User: How does this starting nanobody sit on its target, the electron transfer flavoprotein subunit alpha/FixB family protein from Betaproteobacteria?

Target: MKHILVIAKHNQAEALRVAAGLTLLNDAVRVIVPGPLAQTPAVTEQTEVLDFAEVPCEELADAPAPAAVIATAILESQVLYVI

Starting nanobody: QVQLQESGGGLVQPGGSLRLSCAASGRTFNNFLLGWFRQAPGKGREFVASIRWLSGITDYTDSVKGRFTISRDNAKNTMYLQMNNLKPEDTATYYCARNRIGRDSRSESDYIHWGQGTQVTVSS

Expert: Numbering each chain sequentially, CDR1 residues Asn31 and Phe32 rest on target Pro56 and Glu54. In CDR2, Arg52, Leu54 and Ser55 gather around target Glu58, while Trp53 meets target Arg30. In CDR3, Arg98 forms a salt bridge with target Asp51, and Ile101 lies against target Thr47, Leu50, Asp51 and Cys57. All structures and outcomes here are computed from predicted interfaces, not measured.

User: What does Ser55Arg/Ile101Phe do?

Expert: Computed binding goes down sharply. Ser55 normally hydrogen-bonds to target Glu58, and Ile101 fits beside target Leu50, but this candidate cannot be placed reliably. Both replacements are bulkier, so crowding at either site is plausible.

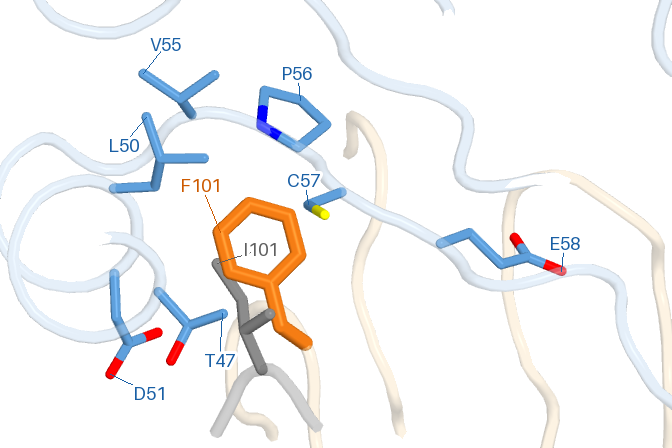
Ile101Phe on the earlier pose near target Thr47, Leu50 and Asp51, with the old side chain gray, the new orange and target residues blue. In every panel, a dashed line is a polar contact in that particular model; the text follows the consensus of the predictions, so the two can differ.

User: And Thr28His/Asn31Ile/Trp53Gln/Ile101Tyr?

Expert: It scores far below the start. The mutations replace residues touching target Pro56, Arg30 and the Leu50 patch, and no dependable pose emerges. An aromatic ring at binder position 101 is again a suspect, though not isolated.

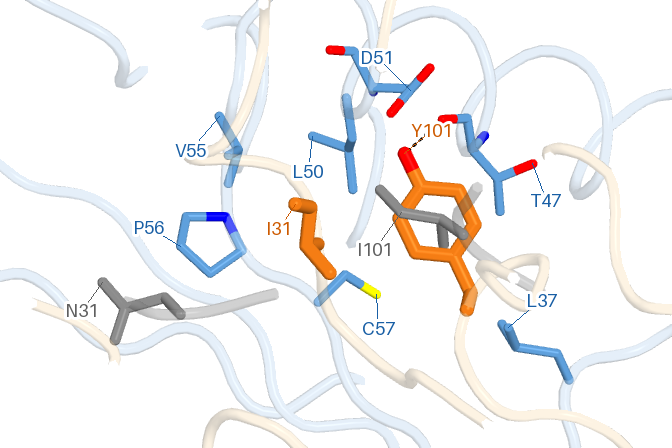
Ile101Tyr and Asn31Ile with target Leu50, Asp51 and Pro56.

User: What about Asn99Arg?

Expert: It is a better predicted binder and becomes the working design. Asn99 has no lasting contact, whereas arginine grazes target Asp51, and its positive charge may suit this acidic surface. Binder Val2 and Leu33 gain contact with target Glu54 and Glu58, respectively, while binder Arg100 eases away from Asp51.

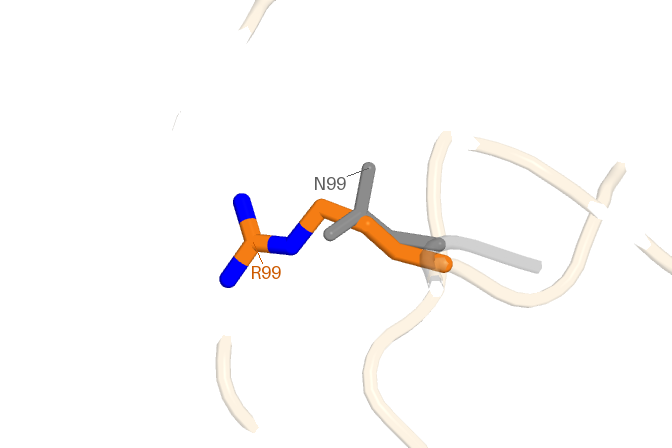
Asn99Arg, with no target residue close enough to draw.

User: How does Leu33Phe/Leu54Asp/Arg98Lys/Ile101Trp fare?

Expert: It is computed to be strongly unfavorable. The original residues engage target Glu58 and Asp51, while the candidate has no trustworthy placement. Aspartate might repel Glu58, lysine might not reproduce arginine's bonds to Asp51, and tryptophan might be too large, but these effects cannot be separated.

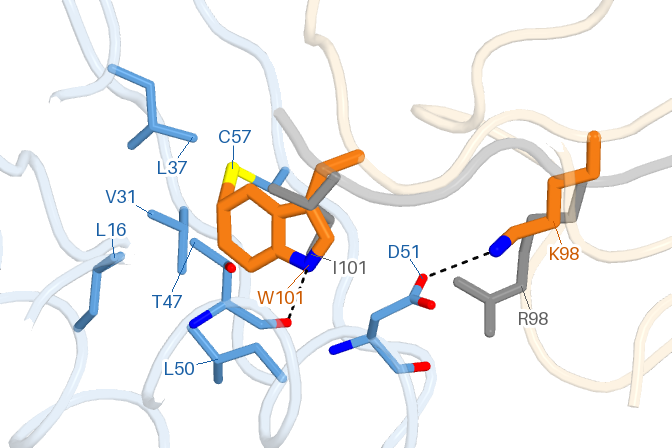
Ile101Trp and Arg98Lys with target Thr47, Leu50 and Asp51.

User: What happens with Arg27Asn?

Expert: Computed binding is essentially unchanged, so the working design stays. Arg27 has no persistent partner and asparagine only brushes target Glu54, suggesting little is at stake here.

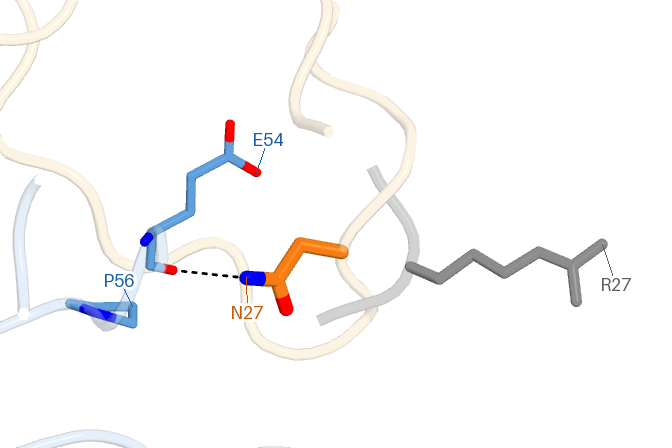
Arg27Asn with target Glu54 and Pro56.

User: And Arg100Glu?

Expert: It is predicted to diminish binding greatly. Arg100 only skims target Asp51, yet reversing its charge leaves no reliable pose. Repulsion from that aspartate is a reasonable inference, since charges act without close packing.

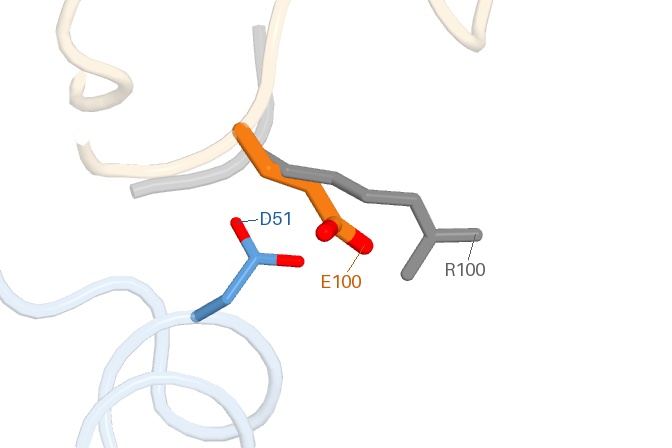
Arg100Glu with target Asp51.

User: What does Arg27Asn/Phe29Trp/Gly56Leu/Ile57Val give?

Expert: It scores above the working design, and all four mutations carry forward. Phe29 already lies against target His3 and Arg30. Tryptophan extends to target Ile4, Ala28 and Val29, hydrogen-bonds to His3 and adds a backbone hydrogen bond with Arg30. Its larger ring, which carries a hydrogen-bond donor, may suit this strand surface, though no candidate isolates it. Asn27 grazes target Met1, Leu56 finds no steady partner, and Val57 keeps target Ala63 while giving up Asp62 and Pro64.

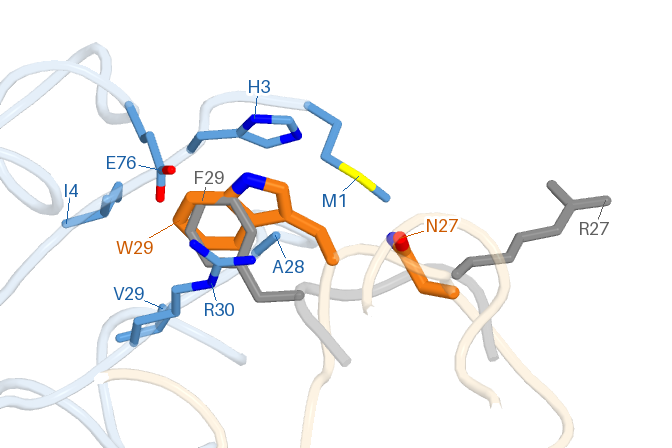
Phe29Trp and Arg27Asn with target Met1, His3, Ile4 and Arg30.

User: How about Phe32Arg/Arg52Val/Leu54Ser/Ser55Met?

Expert: This is a much poorer predicted binder. Arg32 leaves target Glu54 and sits near target Arg30, like charge against like. Val52 loses arginine's salt bridge to target Asp62. Ser54 gains a hydrogen bond to target Glu58 but sheds nonpolar contacts, and Met55 trades its Glu58 bonds for packing against target Leu60 and Ala63. The nanobody shifts, and its Trp29 loses the bonds to target His3 and Arg30.

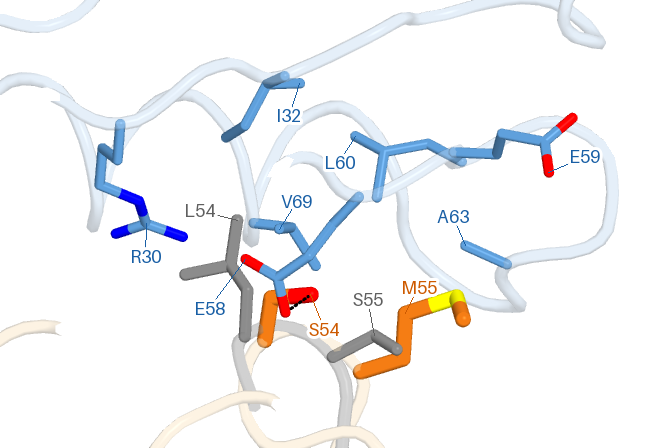
Leu54Ser and Ser55Met with target Glu58, Leu60 and Ala63.

User: And Leu54Ile/Val57Ala?

Expert: Computed binding drops steeply. Ile54 keeps leucine's contacts with target Ile32 and Val69, but Ala57 no longer reaches target Ala63. Binder Asn31 also loses its hydrogen bond to target Arg30, and binder Arg52 its salt bridge to target Asp62. These indirect losses may explain why modest substitutions cost so much.

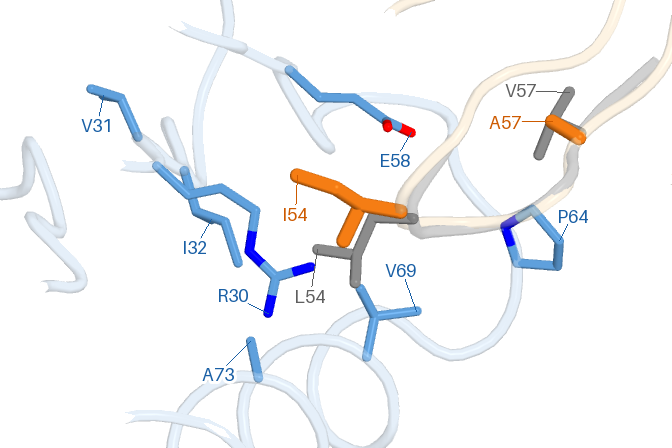
Leu54Ile and Val57Ala with target Ile32, Glu58 and Val69.

User: What does Phe32Ala do alone?

Expert: It scores far below the working design. The phenyl ring rests on target Glu54, whereas alanine contacts target Pro56, and binder Val2 loses Glu54 too. New CDR1 backbone bonds to target Arg30 do not compensate, suggesting the ring helps organize this edge of the interface.

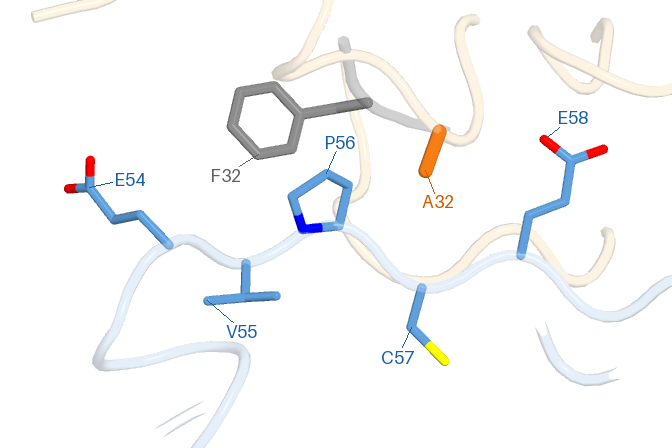
Phe32Ala with target Glu54 and Pro56.

User: What about Asn31Asp/Val57Ala/Gly102Ser/His113Arg?

Expert: The set is computed to be highly unfavorable. Ser102 gains hydrogen bonds with target Cys57 and Glu58, and Arg113 a salt bridge with target Glu54. However, Asp31 loses the bond to target Arg30, and Ala57 again loses target Ala63. The contacts alone do not explain so large a decline.

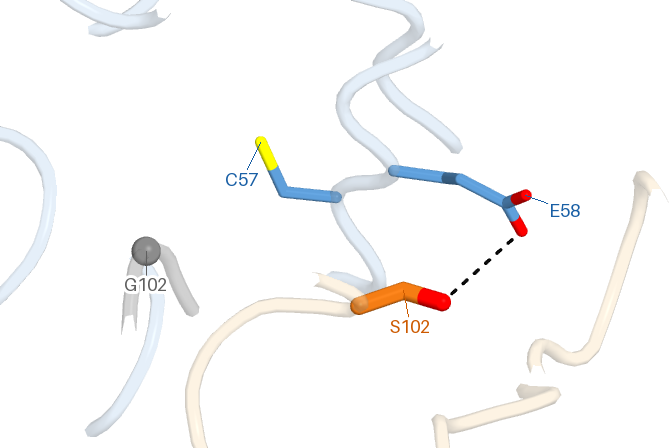
Gly102Ser with target Cys57 and Glu58, the old binder overlaid on the new pose.

User: And Arg100Thr?

Expert: Computed binding goes down a long way. Threonine settles against target Glu54 instead of skimming Asp51, and the pose moves. Binder Val2 loses Glu54, and binder Trp29 swaps its bond with target His3 for bonds to the target backbone. Together with Arg100Glu, this suggests the positive charge helps position the nanobody.

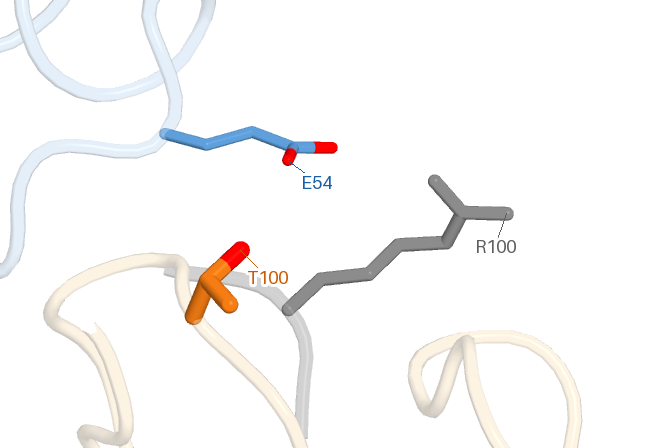
Arg100Thr with target Glu54, the old binder overlaid on the new pose.

User: How does Leu54Ala/Ile101Thr compare?

Expert: It is predicted to boost binding, and both mutations join the working design. Thr101 gives up target Leu50 but keeps Thr47, Cys57 and the backbone bond to Asp51, while adding a hydrogen bond to that aspartate. A compact hydroxyl-bearing side chain plausibly suits this partly polar site. Ala54 retains the backbone bond to target Glu58 without leucine's packing against target Ile32, Val69 and Ala73. Neither mutation can be credited separately.

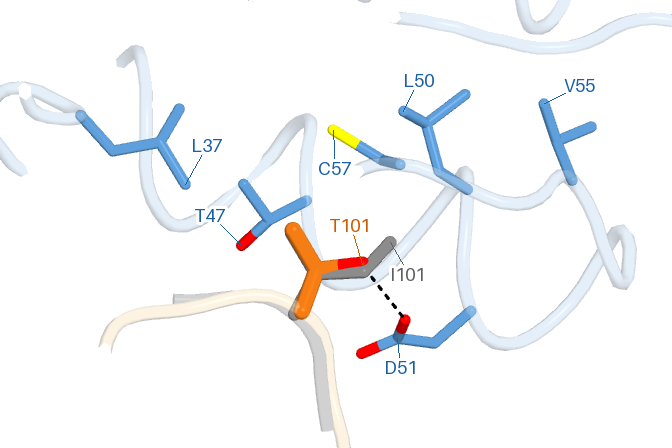
Ile101Thr with target Thr47, Asp51 and Cys57.

User: What does Leu33Ile/Gly102Lys do?

Expert: It is a far poorer predicted binder. Ile33 loses leucine's contact with target Glu58, perhaps because it branches closer to the backbone. Lys102 merely brushes target Asp51, where glycine brushes target Leu37 and Glu59, and binder Arg98 comes off target Glu54. Extra positive charge is evidently no guarantee.

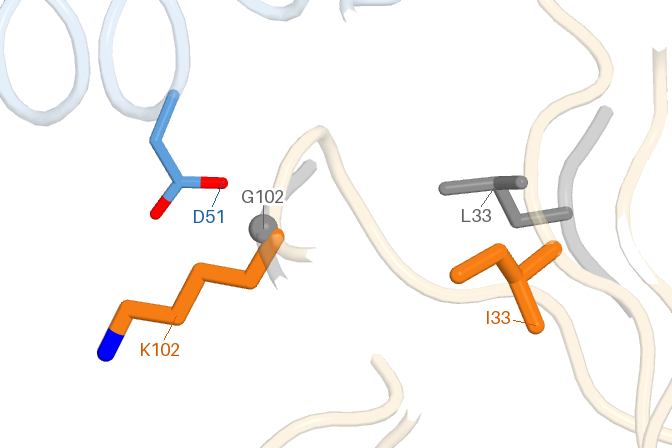
Gly102Lys and Leu33Ile with target Asp51, the old binder overlaid on the new pose.

User: And Thr28Gln/Asn30Gln/Asn31Leu/Phe32Val?

Expert: It scores far below the working design. Gln28 has no steady partner, Gln30 loosens the contact with target Pro56, and nonpolar Leu31 cannot reproduce asparagine's hydrogen bond to target Arg30. Val32 leaves target Glu54 for Cys57 and Glu58, keeping Pro56. Binder Trp29 also loses its bonds to target His3 and Arg30, suggesting that CDR1 works as a unit.

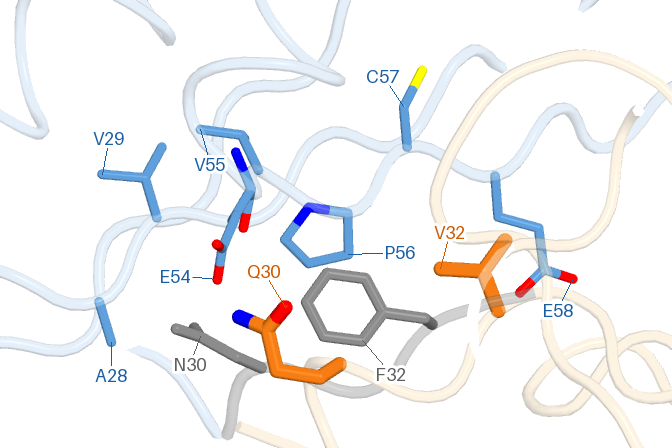
Phe32Val and Asn30Gln with target Glu54, Pro56 and Glu58.

User: What about Arg98Ser?

Expert: It is predicted to diminish binding severely. Arg98 forms a salt bridge with target Asp51, hydrogen-bonds to its backbone and lies against target Glu54. Serine lacks both the reach and the charge, and the candidate has no dependable pose, which points to this arginine as an anchor.

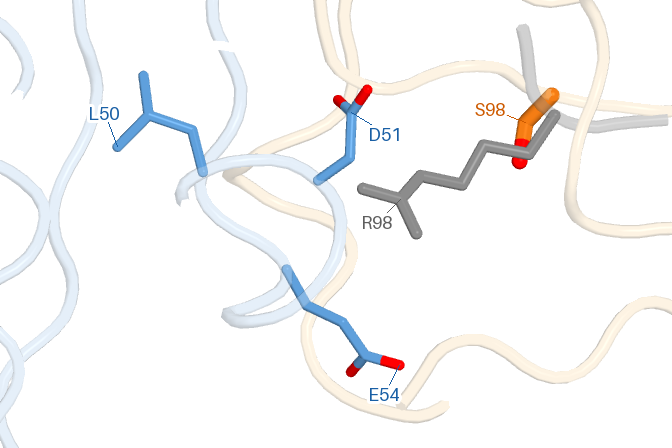
Arg98Ser on the earlier pose with target Leu50, Asp51 and Glu54.

User: And Leu33Ile/Ser55Ala?

Expert: Computed binding falls sharply. Both original residues engage target Glu58, and the candidate cannot be positioned with confidence. Losing serine's hydroxyl may matter, but Leu33Ile also appears in another unfavorable candidate, so either could be responsible.

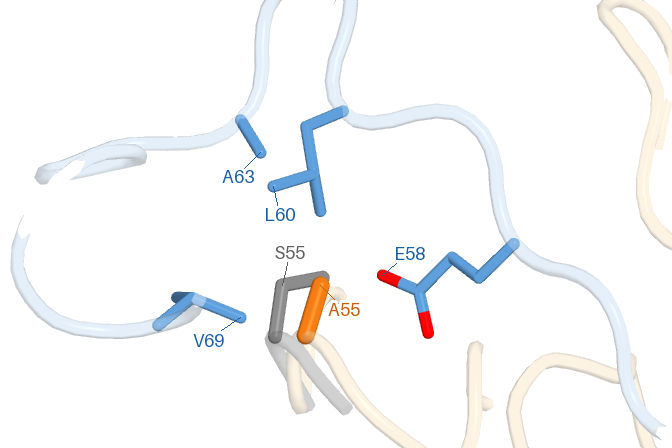
Ser55Ala on the earlier pose with target Glu58, Leu60 and Ala63.

User: Which design is best overall?

Expert: The one carrying Arg27Asn/Phe29Trp/Leu54Ala/Gly56Leu/Ile57Val/Asn99Arg/Ile101Thr is a far better predicted binder than the start, with a confidently modelled interface.

Final nanobody: QVQLQESGGGLVQPGGSLRLSCAASGNTWNNFLLGWFRQAPGKGREFVASIRWASLVTDYTDSVKGRFTISRDNAKNTMYLQMNNLKPEDTATYYCARRRTGRDSRSESDYIHWGQGTQVTVSS

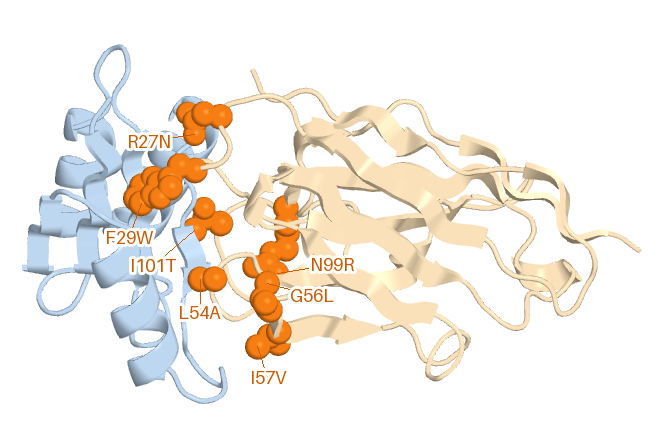
The final complex, with the target pale blue, the binder pale orange and side chains differing from the start as orange spheres.

User: What does this target want from a binder?

Expert: The predictions favor positive charge and hydrogen-bond donors around target Asp51: binder Arg98 as the anchor, Arg99 and Arg100 nearby, and a compact Thr101. Around target Glu58, they favor packing from binder Leu33, Arg52 and Trp53, backbone bonds from CDR2, and the hydroxyl of Ser55. In CDR1, they favor a broad Trp29 against target His3 and Arg30, a polar Asn31 bonding to Arg30, and an aromatic Phe32 over target Glu54 and Pro56.

Single mutations argue against removing the charge of binder Arg98 or Arg100, or shrinking Phe32. With less certainty, combined mutations argue against aromatics at binder position 101, isoleucine at 33, alanine at 57, and replacing Asn31 or Ser55.